# Mutational analysis of a minibinder against a P-II family protein

The target is a nitrogen regulatory protein of the P-II family, from Pseudomonadota.

Target sequence: MNAIAQRLLTIVCESVLEPFLEEELPKLGVHGYTITDARGLGSHGRRSGAWRKEGNIRVEILCDEALAEVIVTHLRAEYERDYGLLIFSAPVQVHSA

Starting binder sequence: EEEEEEEGGEGDDERRRRNEAEREPLEALMRALFPAARILRELRPESVSPEEIEQIDRVMEIVREYQRVVVDRLREIQRQQ

This is the structural model for those sequences.
């Protein structure tokens, strides 16, 4: 009945991680996501050597607050130490099913 | 009678094919390593023994090191595309 308040969770990382995210996200309860190619410069690009201008992806997930927290906690525990990840989210109102 | 001379073009094609054949096992290995790391991370707070925690941490570090090696090779293969 109502538009559902959710979060748009965005993950930017190198594309070599894509197959593994695609395998892990469903196990965390993610029902859908969008992946697009991305390029740019992250603040952590030189520190780990993981970020480059090309060869990155942006993963976008619509999820509720609880699931967003689970995803963020998992990704930071598993990937943040060794890989350059940019993770952020924003509140959104979902108007479609 | 002799005609065996490798060419740069054929060398490039064979290198690309070799790299692509290497990619599949590396990705398969990573598919095993990520769940293993997650399981170890989830077991750690349930451990009641300092020795158990130390063993988990050592194994987790080995898994992360292997992940890093495999990802480095995948990065190298991707760069050659």
């Amino acid at each position: 009945m109502n538009a559902i308040a959710q979060r748009l969770l965005t993950i930017v990382c190198e594309s070599v991680l894509e197959p593994f995210l695609e395998e892990e996200l469903p196990k965390l309860g993610v029902h859908g996501y969008t992946i697009t190619d991305a390029r740019g410069l992250g603040s952590h690009g030189r520190r780990s050597g993981a970020w480059r201008k090309e060869g990155n992806i942006r993963v976008e997930i619509l999820c509720d607050e609880a699931l967003a927290e689970v995803i963020v906690t998992h990704l930071r525990a598993e990937y943040e130490r060794d890989y350059g990840l940019l993770i952020f989210s924003a509140p959104v109102q979902v108007h479609s099913a | 009678e002799e005609e065996e001379e490798e060419e740069g073009g054929e060398g490039d094609d064979e290198r690309r094919r070799r790299n692509e054949a290497e990619r599949e096992p590396l990705e398969a290995l990573m598919r095993a390593l990520f769940p293993a790391a997650r399981i170890l991370r989830e077991l750690r707070p349930e451990s009641v023994s300092p020795e158990e925690i130390e063993q988990i941490d050592r194994v987790m570090e080995i898994v992360r090191e292997y992940q890093r090696v495999v990802v480095d090779r995948l990065r190298e293969i991707q760069r050659q595309q």

All structures and outcomes below are model predictions, and none has been tested experimentally.

## The binder's two helices

With Arg38Asp and Arg41Ser in the binder's first helix, predicted binding strength is lower than for the starting design, which serves as the template. Neither molecule is placed reliably on the target, so no contact explains the difference.

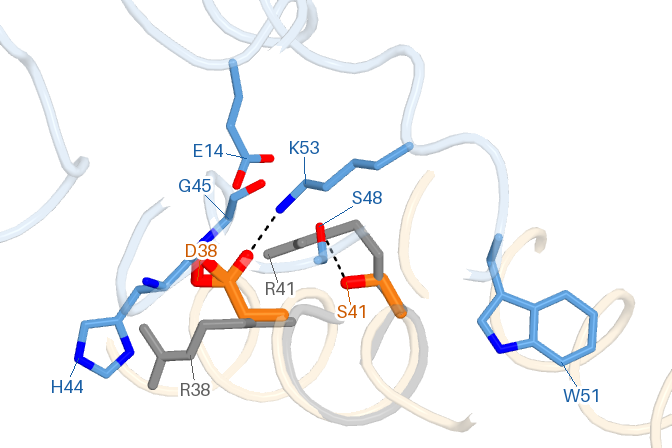
Arg38Asp and Arg41Ser near the target's Glu14, Trp51 and Lys53, with old side chains (overlaid on the new pose) in gray, new ones in orange and target residues in blue. In every panel, a dashed line is a polar contact in that particular model; some don't hold up in repeat predictions, and the text doesn't count them.

The mutant combining Arg38Tyr and Arg41Lys with Gln67Tyr, in the second helix, is expected to bind less avidly than the template. Its position is again uncertain, leaving the cause unknown.

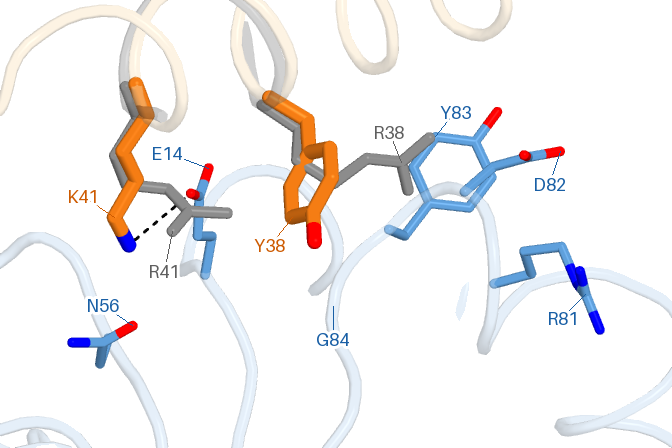
Arg38Tyr and Arg41Lys, overlaid on the new pose, near the target's Arg81, Asp82 and Tyr83.

Introducing Gln67Lys and Val71Tyr into the second helix raises predicted affinity. A well-defined complex now appears: Lys67 lies against the target's Tyr83, while Tyr71 covers its Val16, Leu17 and Tyr83 and hydrogen-bonds to its Glu14. A large ring with a polar tip plausibly suits this hydrophobic patch with an acidic rim, although the mutations are not separated. The double mutant becomes the template.

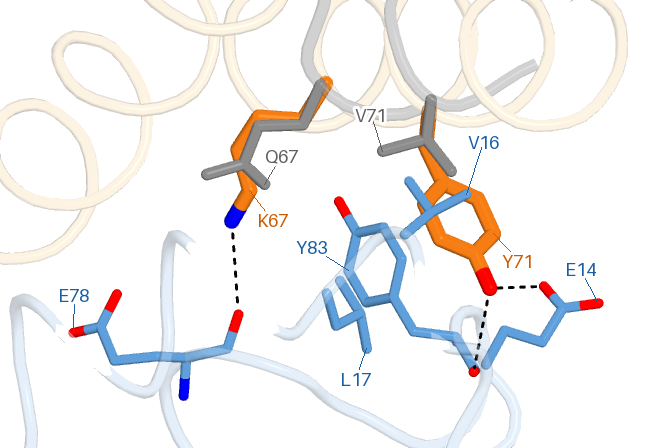
Val71Tyr and Gln67Lys with the target's Glu14, Val16, Leu17, Glu78 and Tyr83.

## The surface around the target's Val16 and Phe20

Computed binding strength for the Leu74Glu mutant is far lower than for the template. Leu74, in the second helix, rests on the target's Val16 and Phe20, and with glutamate there the complex is no longer well defined. Burying a carboxylate against these nonpolar side chains is probably costly.

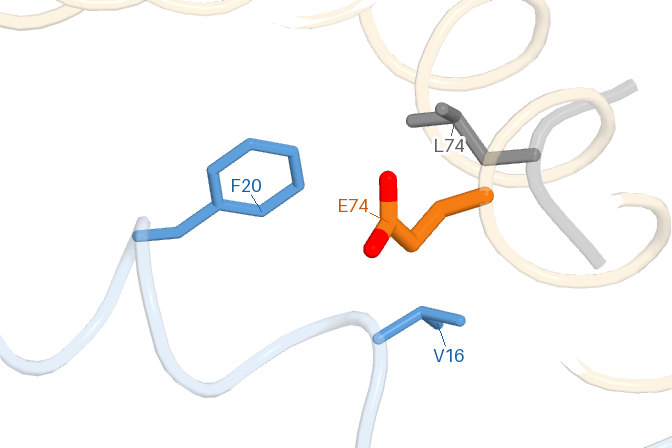
Leu74Glu with the target's Val16 and Phe20.

The Arg75Val mutant, one residue along, is expected to bind about as well as the template. Valine gives up arginine's salt bridge to the target's Glu14 but packs against both Glu14 and Val16, and the binder's Arg79 takes over the bridge. The binder's Tyr71 trades its hydrogen bond to Glu14 for packing, and its Gln78 loses one to the target's Ser15. Gains and losses appear to cancel, and the template keeps Arg75.

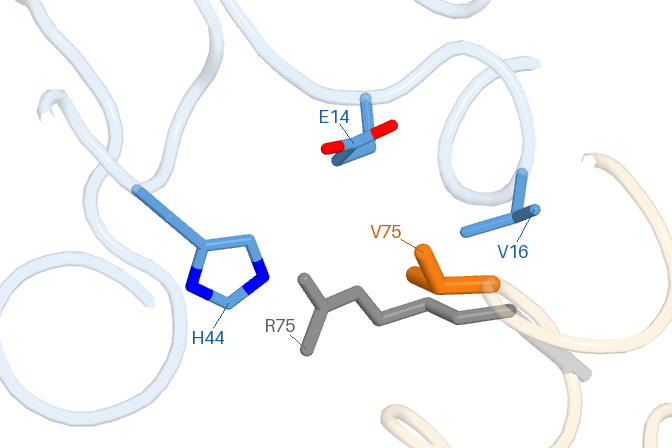
Arg75Val with the target's Glu14, Val16 and His44.

Introducing Glu27Asp, Phe34Met and Arg79Lys lowers predicted affinity. In the template's first helix, Glu27 touches the target's Phe20, and Phe34 its Phe20, Glu78 and Tyr79, whereas Arg79 has no stable partner. The mutant cannot be positioned reliably; disturbed packing around Phe20 is one possible reason.

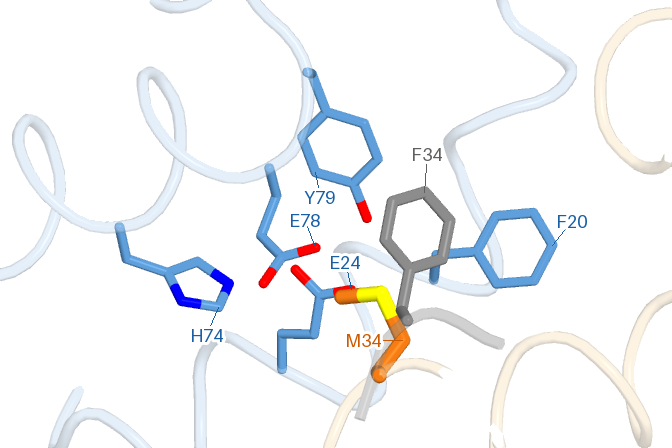
Phe34Met with the target's Phe20, Glu78 and Tyr79.

With Asp13Glu, Phe34Leu and Val59Ala, modelled binding strength is higher than for the template. Leu34 keeps the same target partners as phenylalanine, so a ring seems unnecessary here, and positions 13 and 59 make no lasting contact before or after. The binder's Arg75 gains packing on the target's Val16, while its Arg64 loses a salt bridge to the target's Asp82. These shifts do not clearly explain the gain. All three mutations are carried forward.

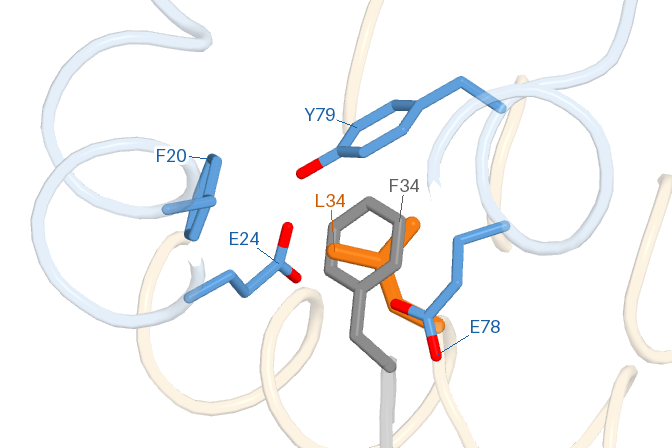
Phe34Leu with the target's Phe20, Glu24, Glu78 and Tyr79.

The mutant carrying Arg31Leu and Leu74Phe is predicted to bind far less avidly than the template, and has no dependable placement. Arg31, in the first helix, lies along the target's Phe20 and forms a salt bridge with its Glu23, which leucine cannot do. Phenylalanine may also fit poorly where Leu74 meets the target's Val16 and Phe20.

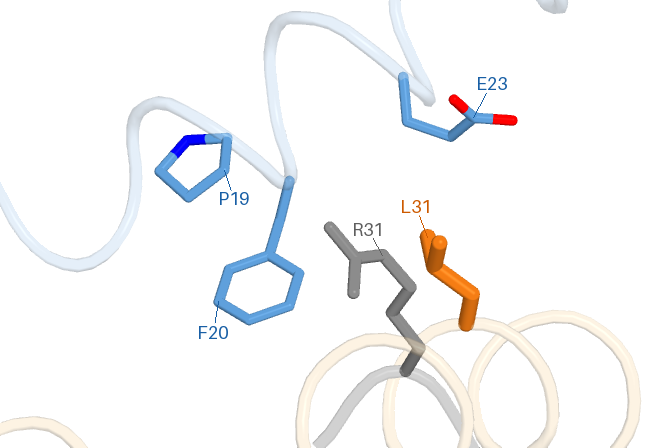
Arg31Leu with the target's Pro19, Phe20 and Glu23.

Introducing Leu34Asn and Arg75Glu sharply lowers predicted affinity. Asn34 hydrogen-bonds to the target's Glu24 and still touches its Glu78, but leaves its Phe20 and Tyr79. Glu75 loses contact with the target's Val16 and replaces the salt bridge to its Glu14 with a close pair of negative charges. Lost hydrophobic packing and added repulsion could each contribute, and the restored bridge from the binder's Arg64 to the target's Asp82 does not compensate.

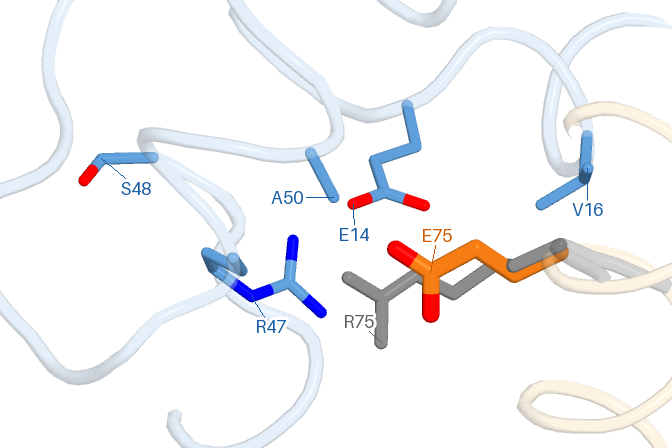
Arg75Glu with the target's Glu14, Val16 and Arg47.

## The target's charged rim and hydrophobic center

Computed binding strength for the Arg38Asn and Lys67Tyr mutant is far lower than for the template. Arg38 forms a salt bridge with the target's Glu78, while Lys67 hydrogen-bonds to that residue's backbone and leans on the target's Tyr83. The mutant's binding mode is unresolved, perhaps because two positive charges are removed beside an acidic surface.

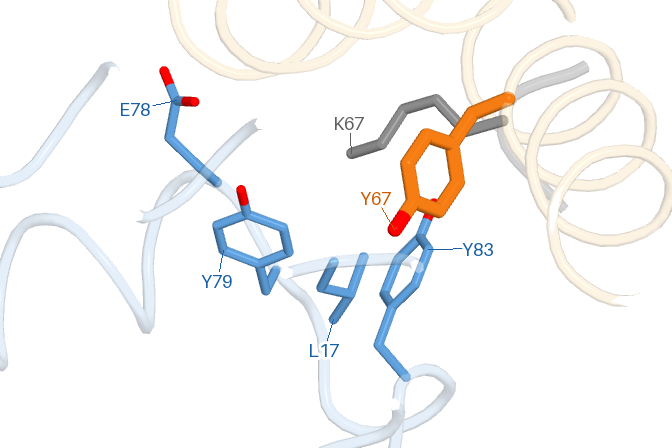
Lys67Tyr, overlaid on the template's pose, with the target's Leu17, Glu78, Tyr79 and Tyr83.

The mutant with Arg31Val and Leu74Trp is expected to bind far less avidly than the template, and it too lacks a defined position. Valine cannot reproduce Arg31's bridge to the target's Glu23, and tryptophan may crowd the target's Val16 and Phe20. With both sites changed, their effects cannot be told apart.

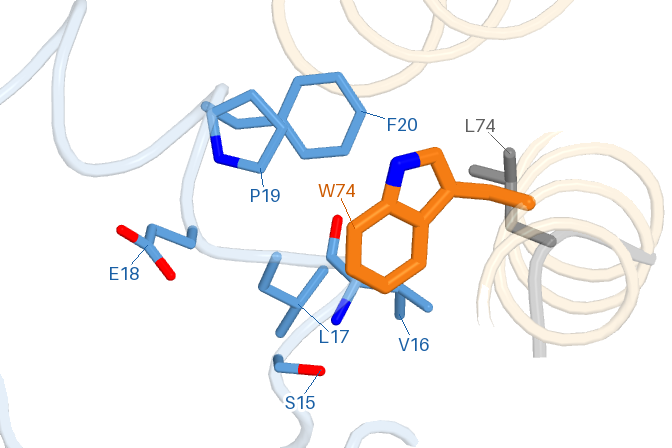
Leu74Trp, overlaid on the template's pose, with the target's Val16, Pro19 and Phe20.

Introducing Arg75Val into the present template raises predicted affinity. Here arginine packs on the target's Glu14 and Val16 and bridges to Glu14, but also sits near the target's positively charged Arg47. Valine keeps only the packing on Glu14, and the binder's Tyr71 loses its hydrogen bond to that residue. Relief of repulsion may outweigh these losses, and could explain why the same mutation is neutral in the earlier template, where that close approach is not seen. Val75 is retained.

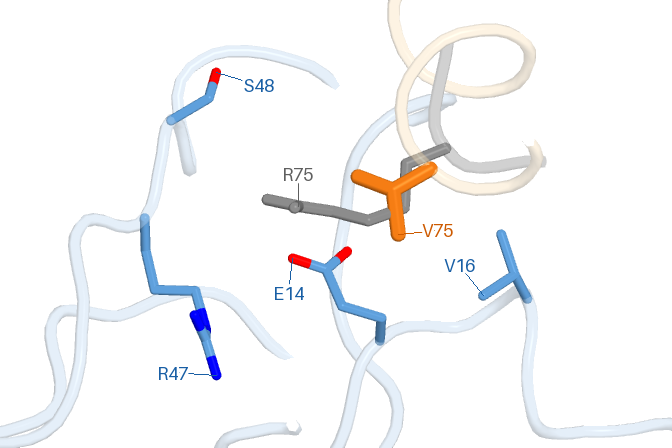
Arg75Val with the target's Glu14, Val16, Arg47 and Ser48.

## The binder's N-terminal loop and the face toward the target's Tyr83

Modelled binding strength for the Glu5Pro mutant is level with the template. Neither residue at this loop position engages the target consistently, which fits the neutral result. The mutation is not kept.

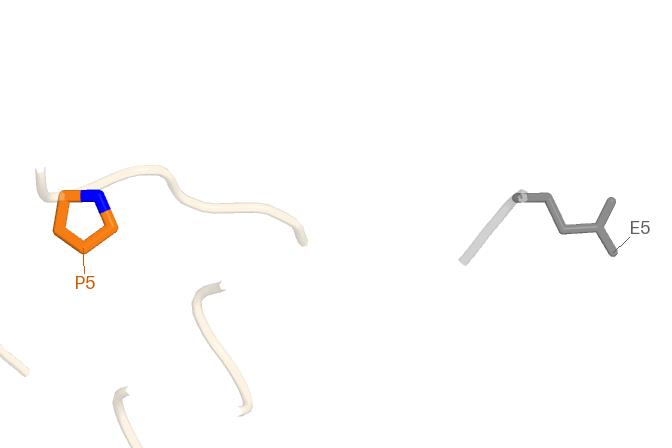
Glu5Pro, overlaid on the new pose, with no target residue close enough to be drawn.

The mutant combining Glu27Asp and Tyr71Phe is predicted to bind far less avidly than the template. Asp27 still touches the target's Phe20, and Phe71 retains tyrosine's packing on the target's Glu14, Val16, Leu17 and Tyr83. Without the hydroxyl, however, the hydrogen bond to the Tyr83 backbone disappears, and a new salt bridge from the binder's Asp72 to the target's Arg47 does not make up the loss. The hydroxyl is a plausible cause, but Glu27Asp also occurs in an earlier unfavorable mutant and may contribute.

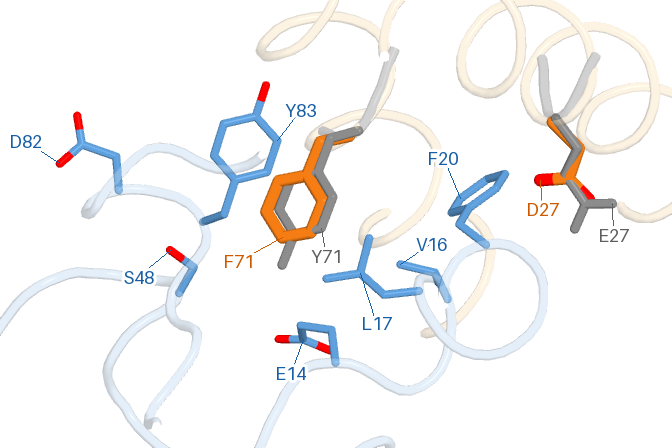
Tyr71Phe and Glu27Asp with the target's Glu14, Val16, Leu17, Phe20 and Tyr83.

Introducing Met30Leu and Arg41Met into the first helix lowers predicted affinity. Leu30 preserves contact with the target's Phe20, but the binder's Leu74 loses it. Met41 still rests on the target's Ala77, without arginine's hydrogen bond to its backbone, and the binder's Arg38 gains packing on the target's His74. Either altered packing at Phe20 or the missing bond could account for the decline.

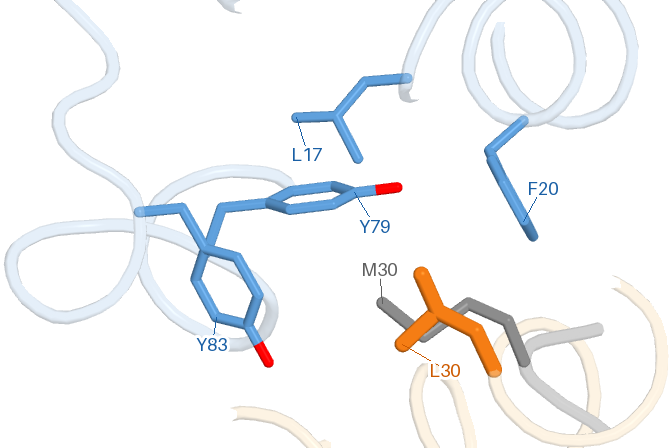
Met30Leu with the target's Leu17, Phe20, Tyr79 and Tyr83.

With Lys67Ile, Tyr71Leu and Leu74Ile, computed binding strength is far lower than for the template, and no reliable complex emerges. Aliphatic side chains cannot supply the hydrogen bonds that Lys67 and Tyr71 make to the target's backbone at Glu78 and Tyr83. Isoleucine's branching may also suit the target's Val16 and Phe20 less well, so added hydrophobicity alone seems insufficient.

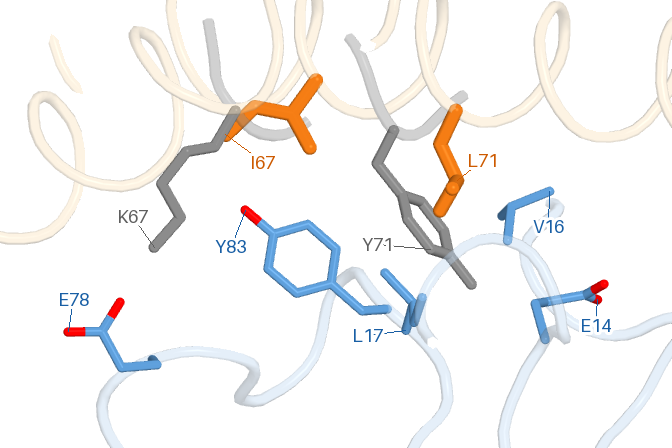
Tyr71Leu and Lys67Ile with the target's Val16, Leu17, Glu78 and Tyr83.

## The binder's C-terminal end and the edges of the site

The mutant carrying Leu74Tyr and Gln80Leu is expected to bind far less avidly than the template, and cannot be placed with confidence. Gln80 has no regular target partner, so suspicion falls on position 74. Charged, aromatic and differently branched replacements there all accompany large predicted losses, suggesting that the target's Val16 and Phe20 select for leucine's shape as well as its hydrophobicity.

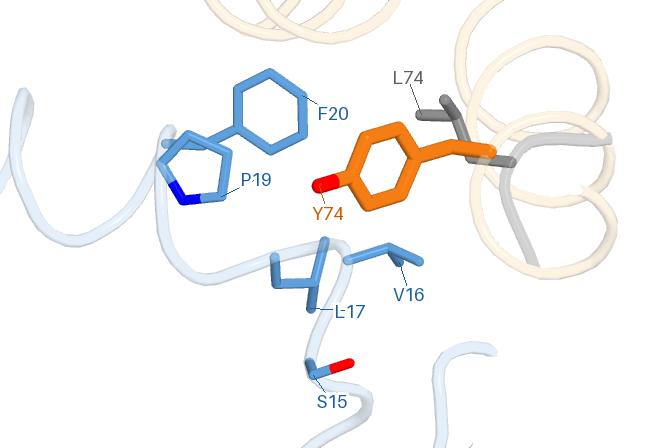
Leu74Tyr, overlaid on the template's pose, with the target's Val16, Pro19 and Phe20.

Introducing Val75Gln, Gln78Glu and Arg79Ala greatly lowers predicted affinity. Gln75 hydrogen-bonds to the target's Glu14 and Arg52, and Glu78 to its Ser15, with both touching its Val16. Ala79, however, only grazes Arg52 and forfeits arginine's salt bridge to Glu14. The binder's Tyr71 exchanges its bond to the target's Tyr83 backbone for one to Glu14, its Leu34 leaves the target's Glu78, and its Arg41 gains a bridge to the target's Glu80. The new polar contacts apparently do not replace those lost.

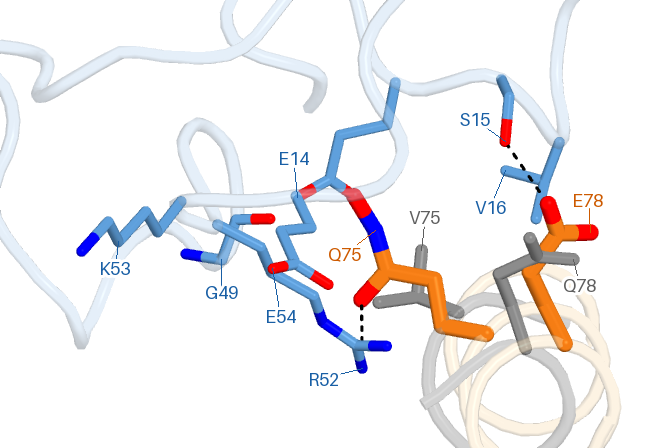
Val75Gln and Gln78Glu with the target's Glu14, Ser15, Val16 and Arg52.

With Glu24Pro and Arg68Lys, modelled binding strength is higher than for the template. Position 24, in the first helix, has no persistent target contact in either form. Lys68, in the second, preserves arginine's salt bridge to the target's Asp82 and its backbone hydrogen bond with the target's Tyr83, and adds packing against both. This closer fit may explain the gain, though an indirect effect of proline cannot be excluded. Both mutations are kept.

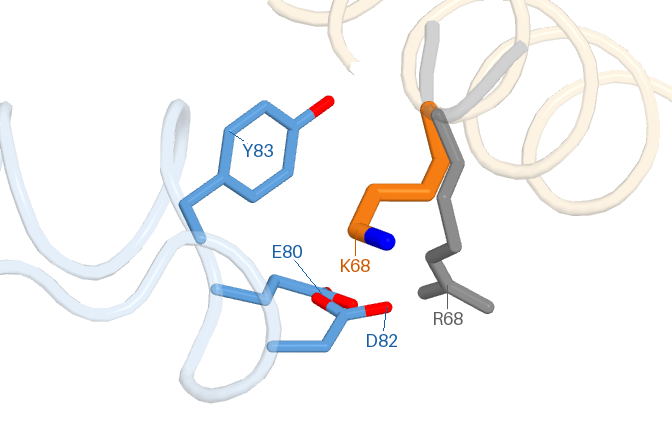
Arg68Lys with the target's Glu80, Asp82 and Tyr83.

## The interface as a whole

This last mutant is the best design, with a confidently modelled interface and far stronger predicted binding than the starting binder. It carries Asp13Glu, Glu24Pro, Phe34Leu, Val59Ala, Gln67Lys, Arg68Lys, Val71Tyr and Arg75Val.

Final binder sequence: EEEEEEEGGEGDEERRRRNEAERPPLEALMRALLPAARILRELRPESVSPEEIEQIDRAMEIVREYKKVVYDRLVEIQRQQ

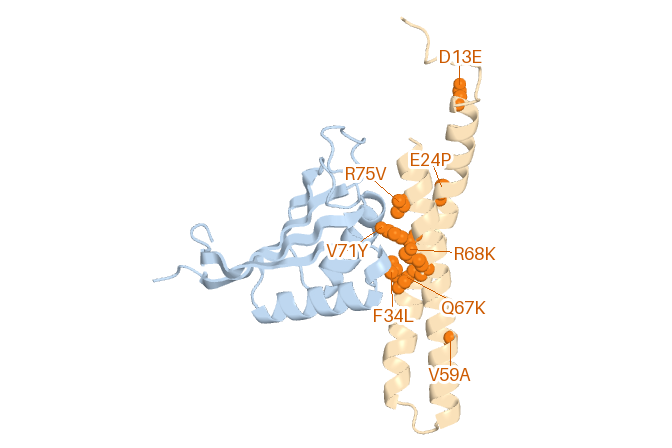
The final complex, with the target in pale blue, the binder in pale orange and side chains that differ from the start as orange spheres.

The predictions favor a binder that closely covers the target's Val16, Leu17, Phe20, Tyr79 and Tyr83. On the second helix, this means leucine at 74 and tyrosine at 71, whose hydroxyl reaches the target's backbone. On the first, Met30 and a hydrophobic residue such as Leu34 meet the target's Phe20, flanked by Glu27.

Around this center, the predictions favor long, positive side chains: the binder's Arg31 pairs with the target's Glu23, Arg64 with Glu80, Lys68 with Asp82 and Arg79 with Glu14, while Lys67 bonds to the backbone of the target's Glu78. At binder position 75, near both the target's Glu14 and its Arg47, a small, uncharged valine is preferred in the later template.

The clearest change to avoid is an acid at binder position 74. Evidence from combined mutations also argues against other replacements of Leu74, removing the Tyr71 hydroxyl, shortening Glu27, placing a polar residue at 34 or an acid at 75, and stripping positive charges from positions 31, 38, 41, 67 and 79.